The starting design was a 68-residue minibinder that laid its first and third helices across the strands and neighbouring loops of a phage gp6-like head-tail connector protein from Notoacmeibacter.

Target sequence: MALFRTAGPEPEPISLADAKAHLRVDHDTEDELIAALIVMAREVTERRCSLVLGRQNWRLTCDAVCTAEPTLLPLHPVRAIDAVTVYDEFGVARALDVESYRLCGNRRPASVAFRTLPTAVDMENGVEIDIAAGFDADDIPAPLRQAMMLLIGQGYETRGGFSASEQPVAVPQGYEVLVQPFRLVRI

Starting design: SYPLSEEGYEFIIKQLRRVLKKMGLSDEEVERYVEEFKRLVAEEQPKTFDELRDLRQEFNRAVREALQ

This is the structural model for those sequences.
């Protein structure tokens, strides 16, 4: 089972103009750097909160699915299931009828329940679930926007002072206070 | 468009191996065809998972025809 992003948010929740205003930058010579900081800030904050910030497309790949129990979608929020694709014994892709599954999206995590499925031979080479996920940019809480701005500011001051492994060495002062209310409580 | 992920790529390679084994190929033959597919991917430069999936389906068809 693997889960991956197939389309990032377009536009980013933090616009280049807003990031430049926050940084007090009035020129265009560092636009690529600042754009990369915007992506980094969003992805770090997404990981800290287990959220999807901005409308994005994701794909879950499974070896199998069944009617007996729903398939969990470890993303929040899930907006829709765009398609379910199965692969037969020859590796040929086929989309399932939209009537054969439904999104159970009123819980965290969301899930997909299958009403009917083709035979095991018709799914022998796996299943893909295409997921529309993420908050609308306008629905992102202001504290999370500010948290992303703090990361952008820190990255700009150090000109990419994060390690090459994409792991931030430390988060800015006040970052944790901003994100803590939105972090998933794991039990 | 978001870059093709390593996870998506590995899923397609896993499916390719399964299909090639189903065609009756030995493990050694399977890996030779997998390497040929990887070369095709490097040449064609698919940008999305869907493009990679389509490329793999065309490759499977070509291999099946070559074996018949």

Near the binder's N-terminus, Y2 rested along target residues R5 to G8. Helix 1 placed F11 against the target's T61 and E128, and V19 against its F90, while binder residues K14, R18 and K22 formed salt bridges to acidic side chains. From helix 3, F49 lay on the target's F4, R59 and E128, and D50 and R53 paired with target R59 and E128, respectively.

The structures and binding changes described here were computed rather than measured, and reflect how a structure prediction model rated each variant's interface. Each variant was built on the best design so far, the baseline, and compared with it.

The first swap, Y2->F, removed the hydroxyl from the binder tyrosine that lay along the target's R5, T6, A7 and G8. Computed binding went down, and the model could no longer place the binder with confidence. Since phenylalanine keeps the aromatic ring, the hydroxyl probably mattered, although the starting contacts did not show how.

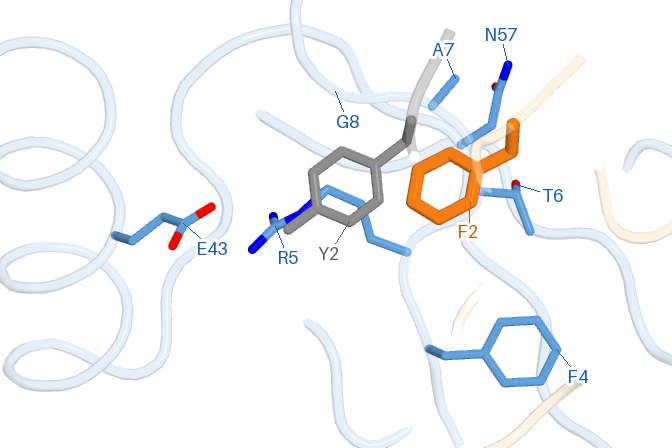
Y2->F laid onto the earlier pose, with the old side chain in gray, the new one in orange, and target residues including R5, T6 and E43 in blue. Here and below, any dashes link polar atoms that lie close in one sampled model; some don't hold up in repeat predictions, and the text doesn't count them.

The next variant combined E7->Q in helix 1 with R53->L in helix 3. Binder E7 had touched target F4, while R53 had leaned on target Y87 and paired with E128, close to the like charge of R59. Predicted affinity fell, and no reliable pose emerged. Losing the salt bridge may have outweighed any relief from repulsion, but the two swaps could not be judged separately.

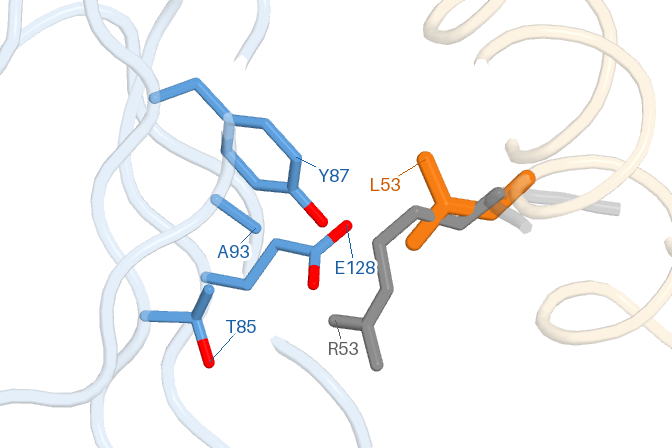
R53->L beside target residues T85, Y87, A93 and E128.

F49->Y added a hydroxyl to the helix 3 ring that sat on the target's F4, R59 and E128. Computed binding went up, and this variant became the baseline. The tyrosine kept those neighbours and formed a hydrogen bond to E128, while binder Y2 gained a backbone hydrogen bond with target T6. The benefit may have come from the new polar contact, a subtle reseating of the binder, or both.

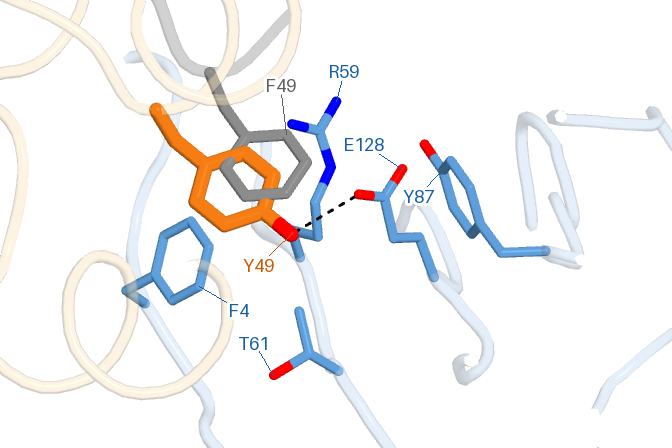
F49->Y among target residues F4, R59, T61 and E128.

S5->P was then paired with the reversal Y49->F. Binder S5, in the N-terminal loop, had only grazed target F4, and Y49 had held the hydrogen bond to target E128. Predicted affinity stayed about level, so the baseline kept S5 and Y49. The proline settled against F4, the phenylalanine touched target F4 and T6, and binder Y2 lost its backbone bond to T6. Proline's packing, or new contacts from binder F11, Q15 and R56, may have offset the losses.

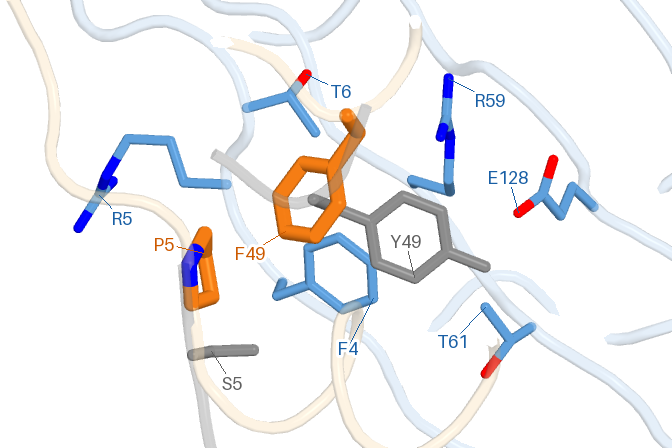
Y49->F and S5->P near target residues F4, T6, R59 and E128.

Another variant made Y2->N and Q57->E. In the baseline, binder Y2 lay along the target's R5 to G8 and hydrogen-bonded to R5, E43 and the T6 backbone, while Q57 in helix 3 bonded to the backbone of target G91. Computed binding went down, leaving the binder's position uncertain. Asparagine probably lacked tyrosine's reach, and glutamate cannot donate a hydrogen bond as glutamine can, so either swap could have been responsible.

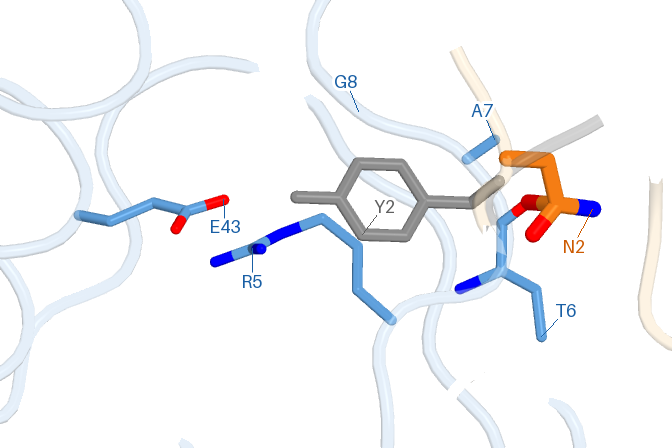
Y2->N beside target residues R5, T6, A7, G8 and E43.

Y49->N put a small amide in place of the binder ring that covered target F4, R59 and E128. Predicted affinity was essentially unchanged, and Y49 stayed. The asparagine touched only F4, but new salt bridges appeared from binder R53 to target D130 and from binder R56 to target E128. These may have compensated, which suggested that the tyrosine's hydrogen bond was not the only way to engage this patch.

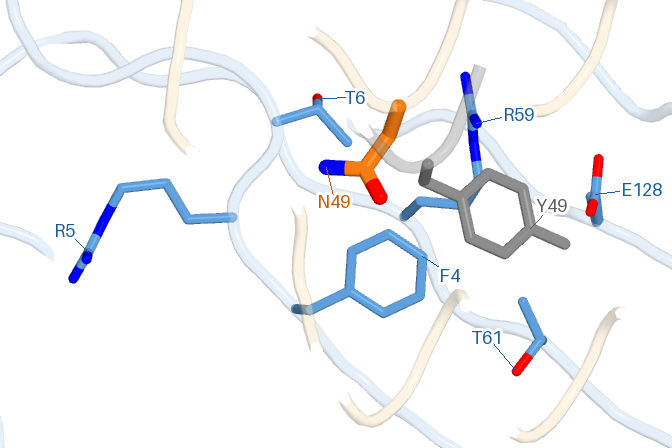
Y49->N with target residues F4, R59, T61 and E128.

With Y2->I, a branched aliphatic side chain replaced the binder tyrosine that stretched along target R5 to G8 and reached E43. Predicted affinity fell, and the model found no convincing placement. Taken with the phenylalanine result, this suggested that hydrophobic bulk was not enough at a site that suited a long, flat ring with a polar tip.

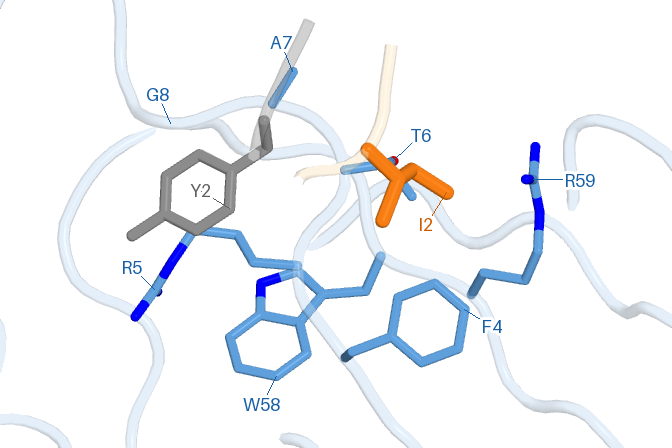
Y2->I laid onto the earlier pose, near target residues R5, T6, W58 and R59.

Two helix 1 swaps, E7->L and Q15->R, came together. Binder E7 had rested against target A2, and Q15 had touched target N125 and hydrogen-bonded to its backbone. Computed binding went down, with no dependable pose to inspect. Arginine may have been too long to preserve that backbone bond, and it added positive charge near the binder's own K14 and R18, but the leucine could also have contributed.

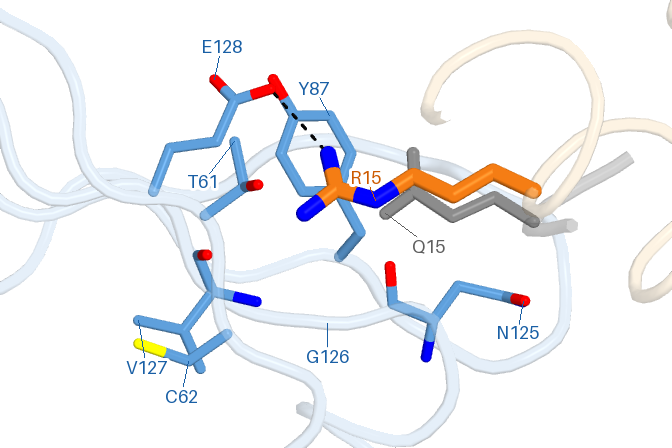
Q15->R facing target residues Y87, N125, G126 and E128.

D50->N and R53->I neutralized the helix 3 residues that formed salt bridges with target R59 and E128, respectively. Predicted affinity fell steeply, and the binder had no well-defined position. The likely cause was the simultaneous loss of both charge pairings across the target's strands, though each swap's share was unknown.

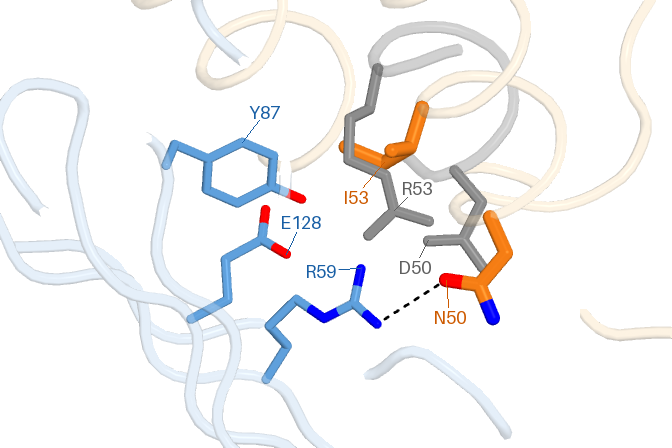
R53->I and D50->N opposite target residues R59, Y87 and E128.

F11->W enlarged the helix 1 ring that, in the baseline, sat on target T61. Computed binding went up, and W11 was carried forward alongside Y49. The tryptophan kept T61 and extended over target C62 and D63, while binder E7 lost its contact with target A2. A broad indole can cover more of an exposed strand than a phenyl ring, which plausibly explained the gain.

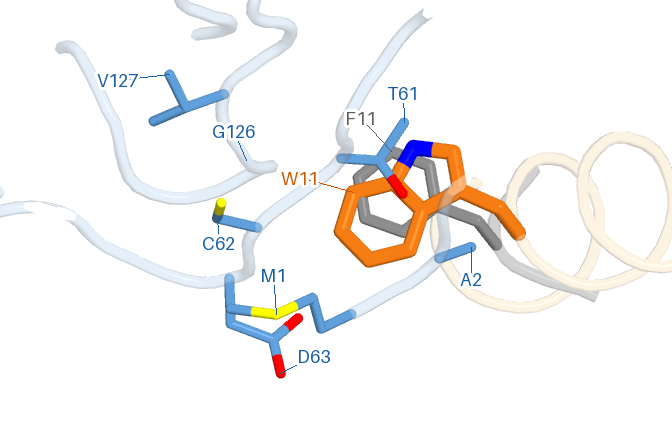
F11->W over target residues T61, C62, D63 and G126.

R53->K changed the shape, but not the charge, of the binder residue that paired with target E128 near R59. Predicted affinity held roughly steady, and the baseline retained arginine. Lysine preserved the salt bridge and both touched and hydrogen-bonded to target Y87, although binder V19 and Q57 gave up contacts. Set against the variants carrying leucine or isoleucine here, this hinted that positive charge mattered more than the exact side chain.

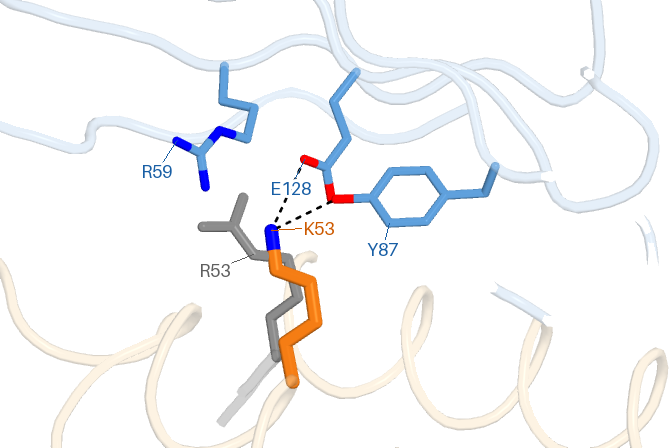
R53->K beside target residues R59, Y87 and E128.

V19->I added a single carbon to the helix 1 residue that met the target's loops at F90 and N125. Predicted affinity rose sharply, and I19 joined the baseline. The isoleucine lay against target G91 and N125, and binder R56 now touched G91 and hydrogen-bonded to its backbone in place of Q57. The longer side chain probably fitted the space between the loops better, helping helix 3 settle as well.

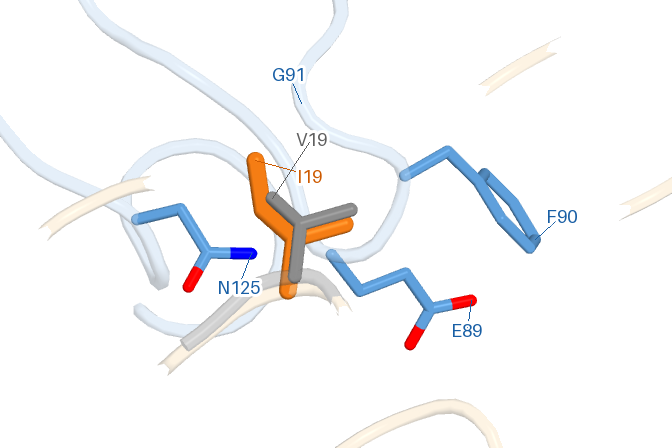
V19->I among target residues E89, F90, G91 and N125.

I19->G then removed the binder side chain that contacted target G91 and N125. Computed binding went down by a wide margin. Glycine made no lasting contact with the target, and binder R56 lost its hold on G91, which Q57 touched instead. This supported the idea that position 19 needed to fill space, though glycine's tendency to loosen helices may have added to the cost.

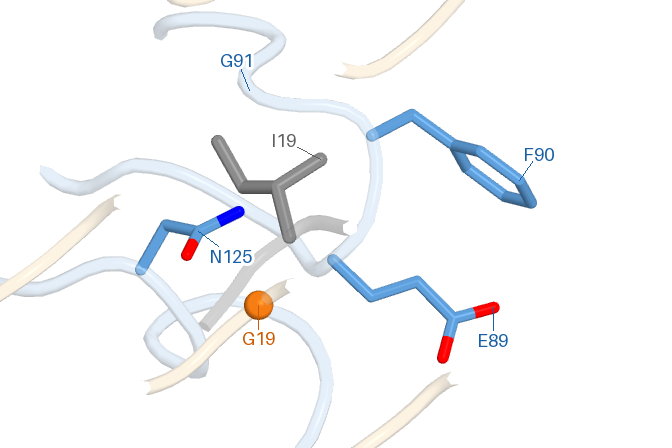
I19->G with target residues E89, F90, G91 and N125.

Q57->M and N60->T altered helix 3 at the edge of the interface. Binder Q57 had only brushed target Y87, G91 and A93, and N60 had no consistent partner. Computed binding went up, and both swaps entered the baseline. Methionine skimmed the same residues, and threonine made faint contact with target F90. Such light contacts did not explain the gain, and neither swap could be credited alone.

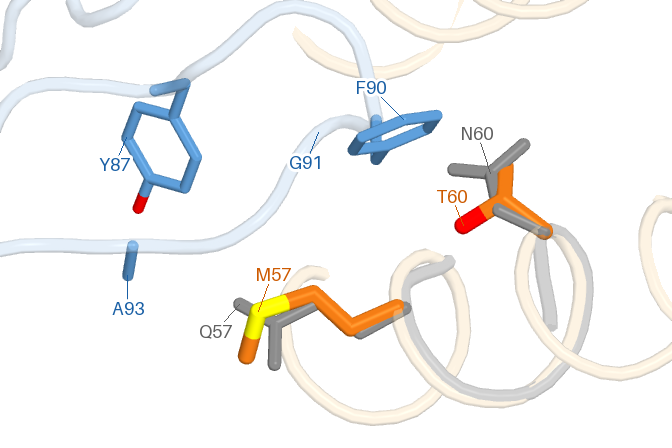
Q57->M and N60->T near target residues Y87, F90, G91 and A93.

Y49->W put a larger ring where the binder's tyrosine lay on target F4, R59 and E128 and hydrogen-bonded to the glutamate. Predicted affinity fell. The tryptophan touched target F4 and T6 but left R59 and E128, and binder W11 lost target D63 while gaining a hydrogen bond to E128. Because the much smaller asparagine had been tolerated on an earlier baseline, excess bulk seemed a likelier cause than the missing hydroxyl alone.

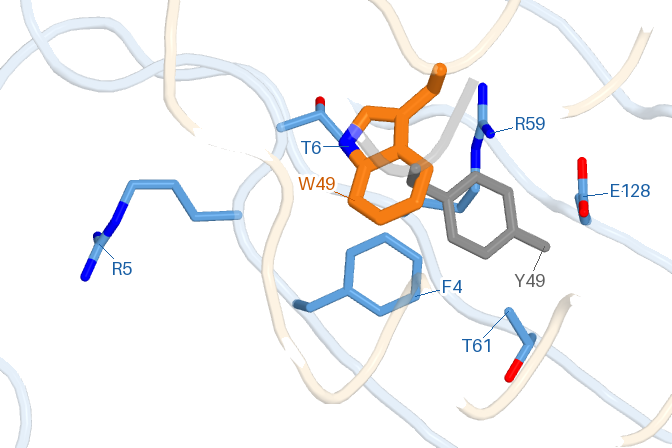
Y49->W among target residues F4, T6, R59 and E128.

S5->T and Q15->N enlarged the binder residue that grazed target F4 and shortened the one bonded to the backbone of target N125. Computed binding went down sharply. Threonine rested on F4 and asparagine kept the backbone bond, while binder R56 stopped packing against target G91 and binder R64 gained a hydrogen bond to the target's F90 backbone. These modest shifts did not account for so large a drop.

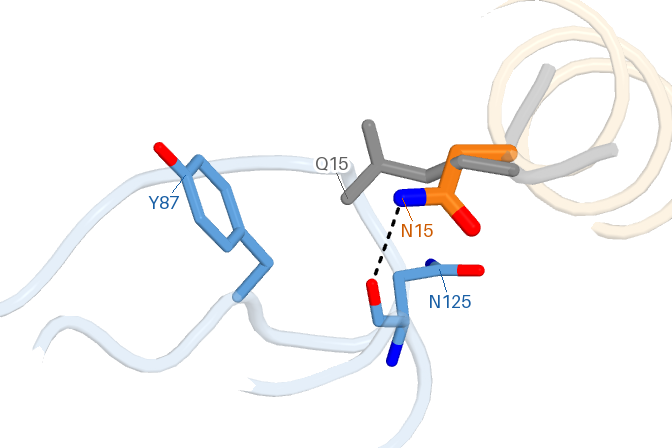
Q15->N beside target residues Y87 and N125.

The best design overall carried F11->W, V19->I, F49->Y, Q57->M and N60->T. Its predicted affinity was far above that of the starting design, and its interface was modelled with confidence.

Final design: SYPLSEEGYEWIIKQLRRILKKMGLSDEEVERYVEEFKRLVAEEQPKTYDELRDLRMEFTRAVREALQ

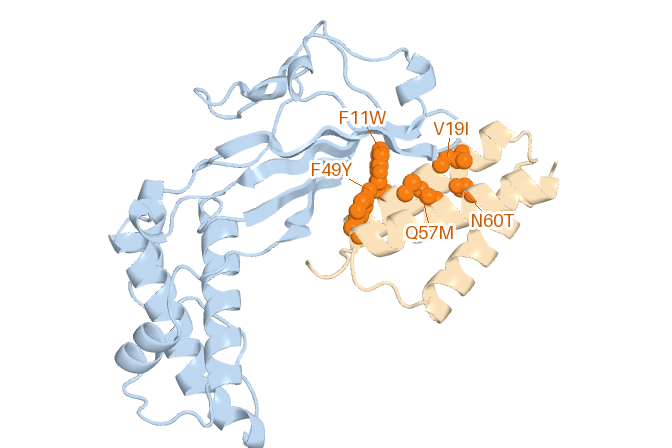
The final complex, with the target in pale blue, the binder in pale orange, and side chains that differ from the start as orange spheres.

Against this target, the predictions favored well-fitted side chains at binder positions 2, 11 and 19. Position 2 called for tyrosine along the target's R5 to G8, position 11 for a broad tryptophan over T61 to D63, and position 19 for isoleucine between G91 and N125. Binder position 49 was more forgiving: tyrosine suited target F4, R59 and E128, but asparagine did about as well. Methionine 57 and threonine 60 were favored as a pair, for unclear reasons.

Around those positions, the preferred designs matched the target's charges, with an aspartate at binder position 50 facing R59 and arginine or lysine at 53 facing E128. They also kept binder K14 and R18 against target D63, and K22 against E124, though these were never varied. Glutamine was the safest choice at binder position 15, with the caveat that it was only replaced alongside other swaps. The predictions argued against giving up the tyrosine at 2, emptying position 19, placing tryptophan at 49, or neutralizing 50 and 53 together.